The target is a redoxin domain-containing protein.

Target sequence: MRGPLRSSLARGLVLLTGLALMTAGCRAETGVVPPAPAPAFTHTAPAQWIGSPPLTLAALRGKVVLLDVWAFECWNCYRSFPWLNAMAARLEPRGLQVIGVHTPEFDREKDRGRLEAKVAEFGLHHPVMIDNDWSYWNALGNRYWPAWYVLDRQGRIRGRFIGETHAGDAQAQRIEALIETLLTEPG

Starting minibinder sequence: MTFEERFDENRERLRDLFARQEYLSRELAEAVDEGDDERTDELYFQLDNVRGSAEHILDEIAR

Backbone model:
Amino acid sequence: MRGPLRSSLARGLVLLTGLALMTAGCRAETGVVPPAPAPAFTHTAPAQWIGSPPLTLAALRGKVVLLDVWAFECWNCYRSFPWLNAMAARLEPRGLQVIGVHTPEFDREKDRGRLEAKVAEFGLHHPVMIDNDWSYWNALGNRYWPAWYVLDRQGRIRGRFIGETHAGDAQAQRIEALIETLLTEPG
Amino acid sequence: MTFEERFDENRERLRDLFARQEYLSRELAEAVDEGDDERTDELYFQLDNVRGSAEHILDEIAR
Repeated sequence: MRGPLRSSLARGLVLLTGLALMTAGCRAETGVVPPAPAPAFTHTAPAQWIGSPPLTLAALRGKVVLLDVWAFECWNCYRSFPWLNAMAARLEPRGLQVIGVHTPEFDREKDRGRLEAKVAEFGLHHPVMIDNDWSYWNALGNRYWPAWYVLDRQGRIRGRFIGETHAGDAQAQRIEALIETLLTEPG
Repeated sequence: MTFEERFDENRERLRDLFARQEYLSRELAEAVDEGDDERTDELYFQLDNVRGSAEHILDEIAR
């Protein structure tokens, strides 16, 4: 019997040999990545920041940075905040800086007053950069909510992780282990 | 916000989420057909997020 499965299997066999290795190596949805400079923050006006003056990567040099790309109607983002807040409380005294990047999925998420209310409701005490024009989302090459970017003390991306994260799960353990490692590296 | 305003807003949120789900489902089918595993995984997570958001809104409406 000759069907679509035979042609897919033959194509899949060739692709598995070569592209499986390349796909495995290029499949960087979650995990540690080769160091690359993070893009500069694309929002520099005070009105585009909640909970701090505008920050720059230059001013953050010497700190390990966790970027949380989120939107306030994103349920999986919300479900990750208990973990994020607990981890931030534990690691920020040791040189971690958490920064929220709020990139809206819907136009109603562009309202600063609603965003400020959600930041308070969710107990987010770290700075939030308002990315209403998606310029930082695009500079990161980001494609999903939530997404987590771990920057070393020199402002290089060392890890990219995607999706809902909970205390004690495999992703939380990988993010925290990377942050712990980077905190031991010299500034 | 009044009850009517909150109800109207939740209806608009659900409408947007269902339209988003329809779009993402078409994108997912395309990614699977092309064998794009990275995009397939990303779209699966986005669809899961849309489902969760809609369920949360429905729970709010039902009280």

All structures and effects on binding described here are computed predictions, not laboratory measurements.

The first design carries S53N+H56Y, and as a result the predicted affinity decreases. In the starting binder's second helix, S53 hydrogen-bonds to the backbone of target E73 and W75, while H56 rests against W75. The variant has no reliable placement on the target, so crowding by the larger side chains is only a guess. The starting sequence remains the working design.

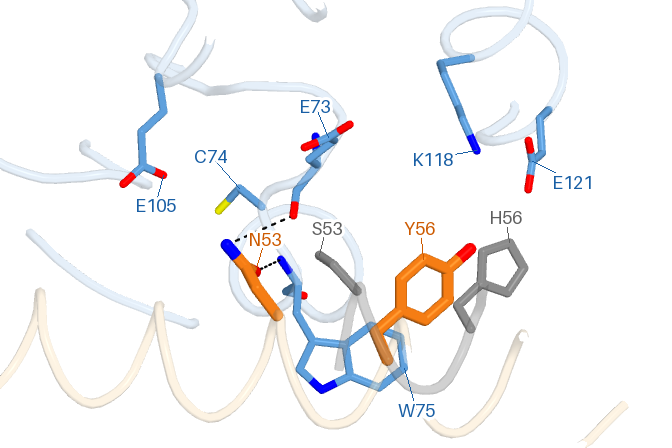
S53N+H56Y near target E73, C74 and W75, with old side chains in gray, new ones in orange and target residues in blue. The close-ups each come from a single predicted structure, whose polar contacts are dashed; the description keeps to bonds found in a majority of the models.

Under Q46R+G52D, the modelled affinity moves sharply upward. Binder position 46 trades packing against target Y144 for a salt bridge to E105. Where G52 only grazed target W75, D52 hydrogen-bonds to N76 and pairs with R79, despite the nearby acidic E164. Binder F45 also reaches target I162, and binder N49 finds the backbone of W145. Better charge matching probably contributes, and both replacements enter the working design.

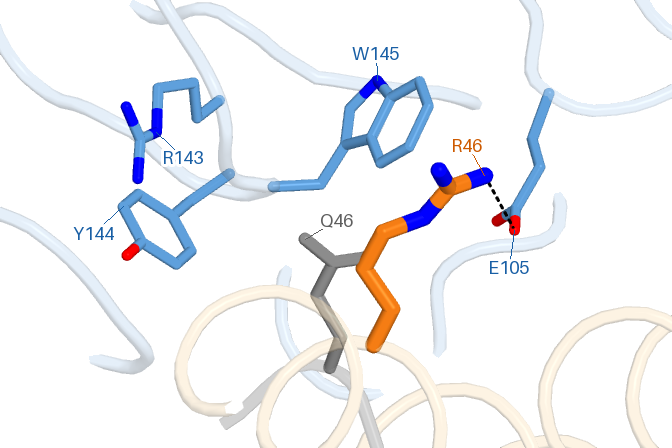
Q46R with target E105, R143, Y144 and W145.

The predicted effect of F45I+N49Y, judged against the working design, is a large reduction in binding. F45 spans target Y144, I162 and G163, whereas isoleucine reaches only Y144. Tyrosine at 49 exchanges the backbone hydrogen bond for packing against target N76, W145 and P146, and the binder shifts position.

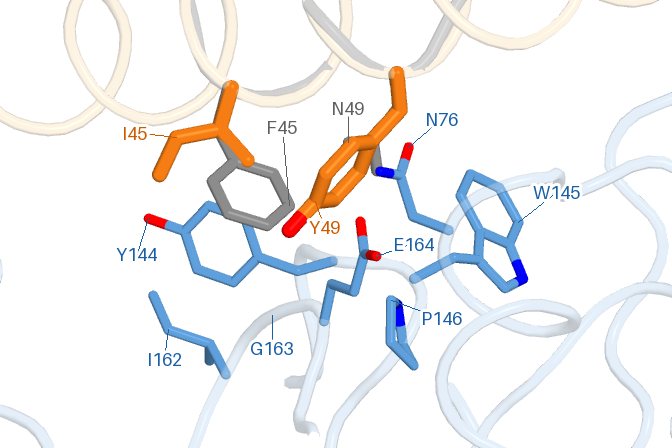
F45I+N49Y near target N76, Y144, W145 and I162, with the old binder superimposed on the new pose.

With D16E+D41E+Y44H, computed binding is enhanced. On the first helix, E16 still lies against target F106 but lacks the aspartate's salt bridge to R108. On the second, E41 just brushes target C26 and A28, and position 44 makes no lasting contact before or after. These contacts do not explain the gain, but all three replacements are kept.

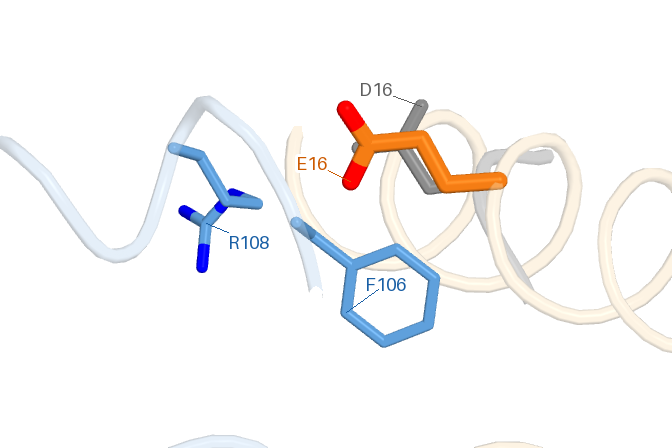
D16E beside target F106 and R108.

For R20K+S53N, the direction of predicted binding is downward. R20, on the first helix, holds target E105 through a salt bridge and a backbone hydrogen bond, while lysine merely packs against E105 and F106. Binder R46 loses its bridge to E105 too. Since N53 keeps the serine's backbone bonds, the looser hold on E105 is a plausible cause.

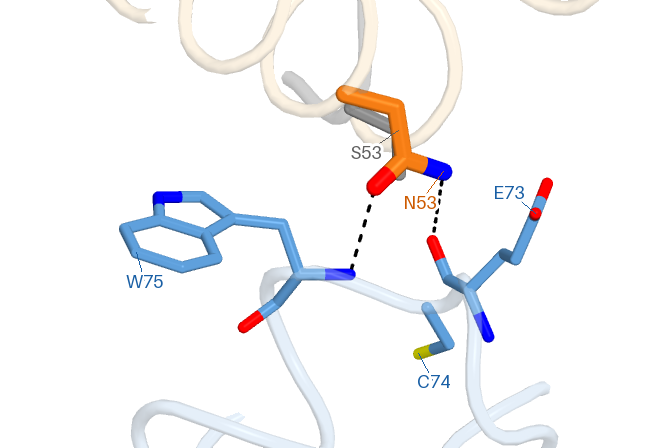
S53N beside target E73, C74 and W75.

R20V+R46E is predicted to be strongly unfavorable for binding. Both arginines pair with target E105 in the working design. No dependable complex emerges for the variant, but removing one positive charge and reversing the other would be expected to suit that glutamate poorly.

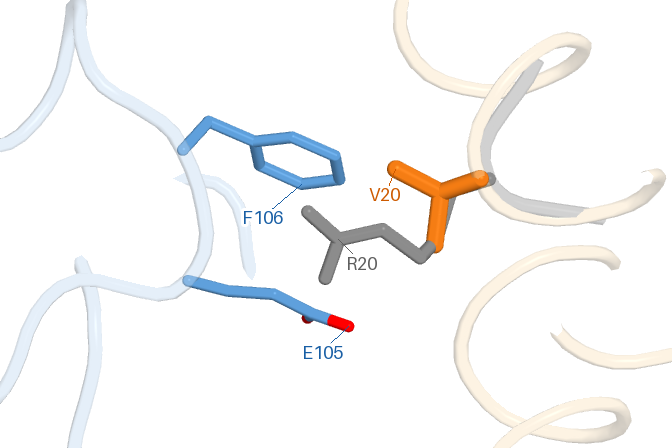
R20V, overlaid on the earlier pose, with target E105 and F106.

As a result of F45D+N49M, modelled affinity falls steeply, and the binder cannot be placed with confidence. Chemically, aspartate brings a charge to where the phenyl ring covered target Y144, I162 and G163, and methionine lacks the amide suited to bonding with the target's W145 backbone.

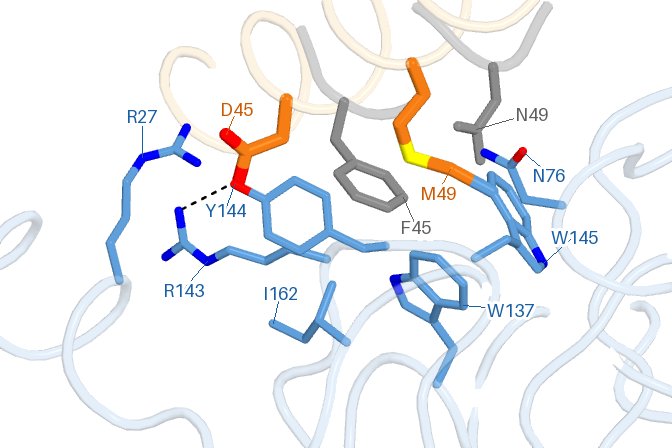
F45D+N49M with target N76, Y144, W145 and I162.

Under F45L+D52E, predicted affinity moves far downward. E52 reproduces the aspartate's bonds to target N76 and R79, but L45 retains only Y144, giving up I162 and G163. The lost packing is the more visible explanation, although the longer acid may carry its own cost.

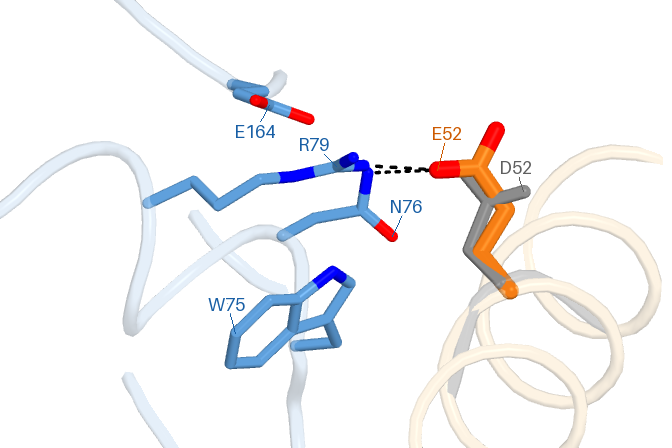
D52E among target W75, N76, R79 and E164.

Relative to the working design, the computed effect of R20H+F45L is a large loss of binding. H20 hydrogen-bonds to target E105 without the salt bridge, and leucine again reaches only target Y144. Binder E16 and E42 also lose their packing on target F106 and Y144, respectively, so both helices appear to fit less closely.

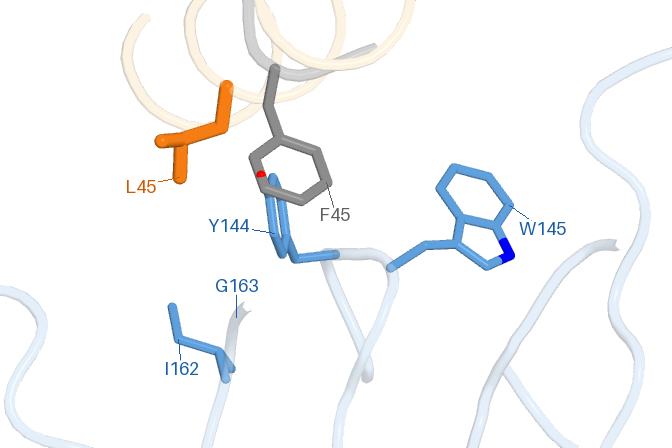
F45L with target Y144, W145, I162 and G163.

The E16D+H56Y design has greatly diminished predicted binding. Position 16 still meets target F106 and position 56 still meets target W75, but binder D52 loses its salt bridge to R79. Tyrosine, one helical turn from D52, may disturb that pairing, though the return to aspartate at 16 could also matter.

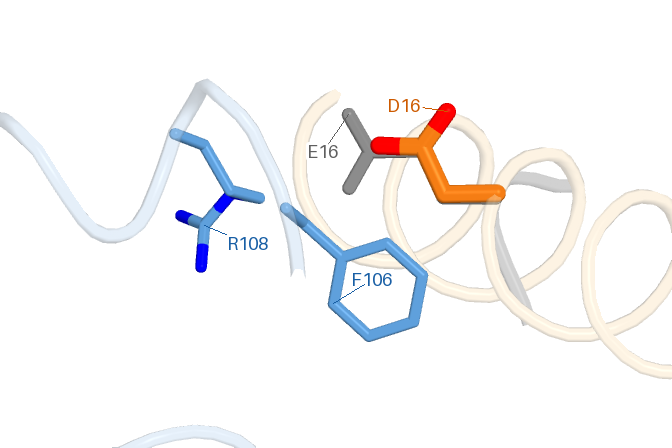
E16D beside target F106 and R108.

For R13D+H56N, expected binding points steeply downward, with no trustworthy bound arrangement. R13, on the first helix, normally forms a salt bridge with target E73, which aspartate would presumably repel. Asparagine at 56 also removes the ring that lay against target W75.

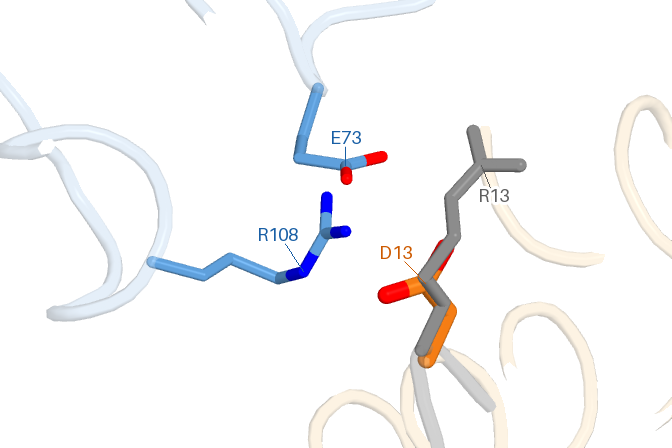
R13D, overlaid on the earlier pose, with target E73 and R108.

N49S+H56Y is strongly unfavorable for modelled binding. The shorter S49 hydrogen-bonds to target N76 instead of the W145 backbone, while Y56 stays against target W75. The binder moves, and its E42 and F45 lose touch with target Y144 and G163, respectively. As with N49Y, the shift suggests that asparagine helps set the binder's position.

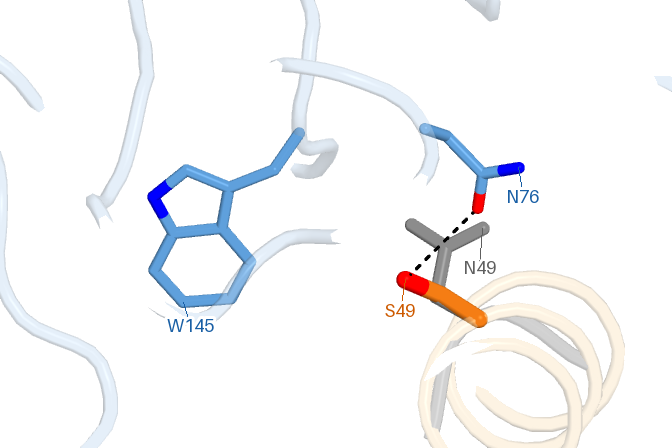
N49S near target N76 and W145, with the old binder superimposed on the new pose.

The predicted effect of R20Q+E41R is about neutral, and the working design stays as it is. Q20 hydrogen-bonds to target E105 and packs against E105 and F106, while position 41 swaps glancing contacts with target C26 and A28 for one with Y144. The salt bridge at 20 therefore seems dispensable, unless R41 compensates for its loss.

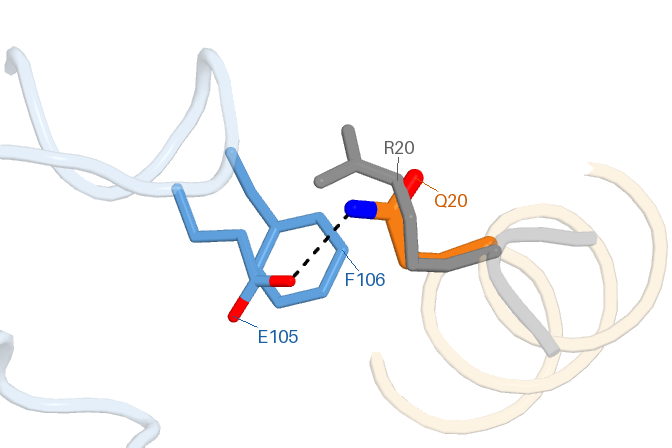
R20Q beside target E105 and F106.

With E42I+F45Y+S53T, computed binding is diminished. On the second helix, I42 keeps the packing against target R143 and Y144 but loses the salt bridge to R143. Y45 covers target Y144 and I162 but misses G163, and T53 preserves the serine's backbone bonds. The cost cannot be assigned to any one replacement.

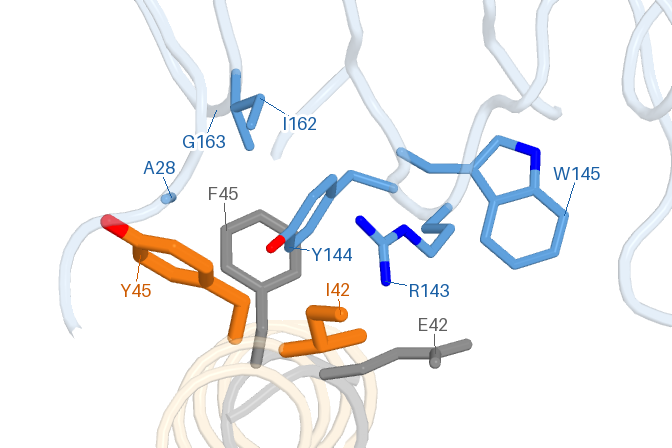
E42I+F45Y with target R143, Y144, I162 and G163.

For F45L+I57H, predicted binding goes down. Leucine once more lets go of target I162 and G163. Position 57, late in the second helix, only skims target E73 with either side chain, yet binder R13 loses both its packing and its salt bridge there. Either site could account for the decline.

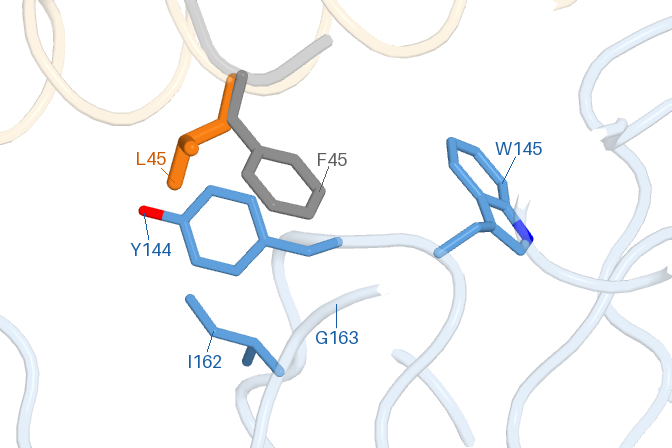
F45L with target Y144, I162 and G163.

L17A+D52N is unfavorable for predicted binding. On the first helix, alanine scarcely reaches target F106, where leucine made hydrophobic contact. N52 keeps the hydrogen bond to target N76 and leans on W75, but a neutral amide cannot form the salt bridge to R79. Binder N49 also loses its bond to the target backbone.

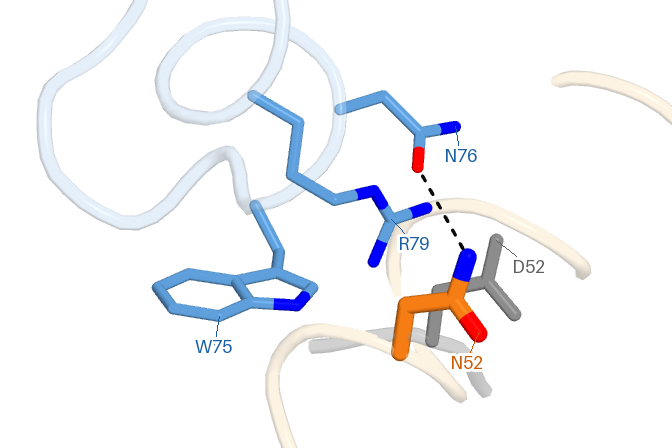
D52N among target W75, N76 and R79.

As a result of E42I+D48G, predicted affinity increases, and both replacements are kept. I42 lies against target R143 and Y144 without the former salt bridge, suggesting that nonpolar packing is sufficient there. Neither residue at 48 makes a steady target contact. Removing an acid that sat near target E164 in the starting complex might help, but the contacts do not settle the cause.

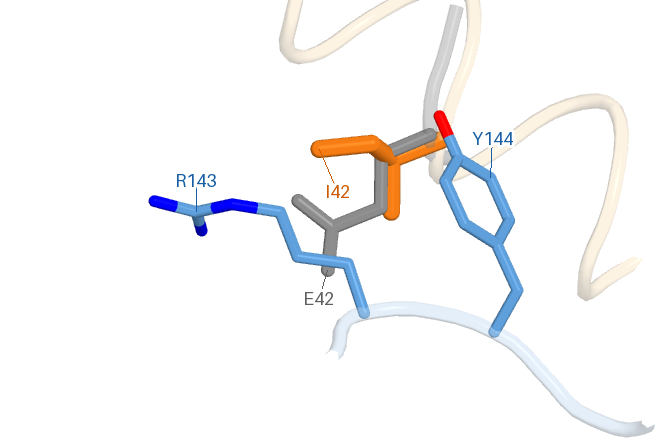
E42I beside target R143 and Y144.

The best design overall combines D16E+D41E+E42I+Y44H+Q46R+D48G+G52D and is predicted to bind far better than the start.

Final sequence: MTFEERFDENRERLRELFARQEYLSRELAEAVDEGDDERTEILHFRLGNVRDSAEHILDEIAR

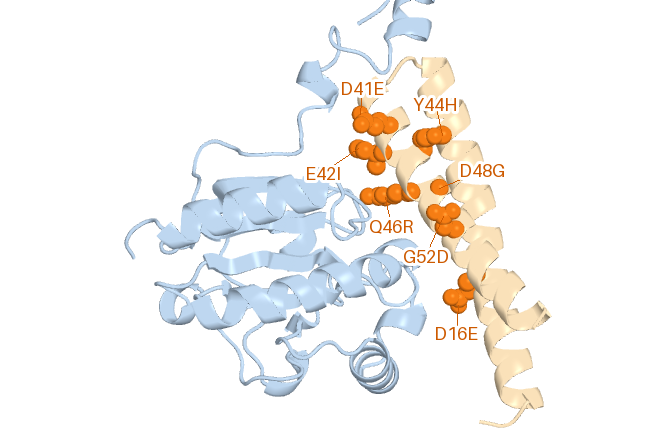
The final complex, with the target in pale blue, the binder in pale orange and side chains that differ from the start as orange spheres.

On the binder's second helix, the predictions favor phenylalanine at 45 across target Y144, I162 and G163, asparagine at 49 for the W145 backbone, and aspartate at 52 for N76 and R79. Around these, they favor serine at 53 for the target's E73 and W75 backbone, and histidine at 56 against W75. Isoleucine can supply the packing at 42. Arginine suits 46, pairing with target E105 in earlier complexes and bonding to the R143 backbone in the final one.

On the first helix, they favor R13 opposite target E73, and E16 and L17 against target F106, with E16 also bridging to R108 in the final complex. Position 20 appears to want a long hydrogen-bond donor for target E105, either arginine or possibly glutamine.

The predictions argue against replacing binder F45, N49 or H56, putting acids at 13 or 46, shortening L17, or neutralizing D52. Because every design changes several residues together, each preference is an inference, best supported where different combinations agree, as they do at position 45.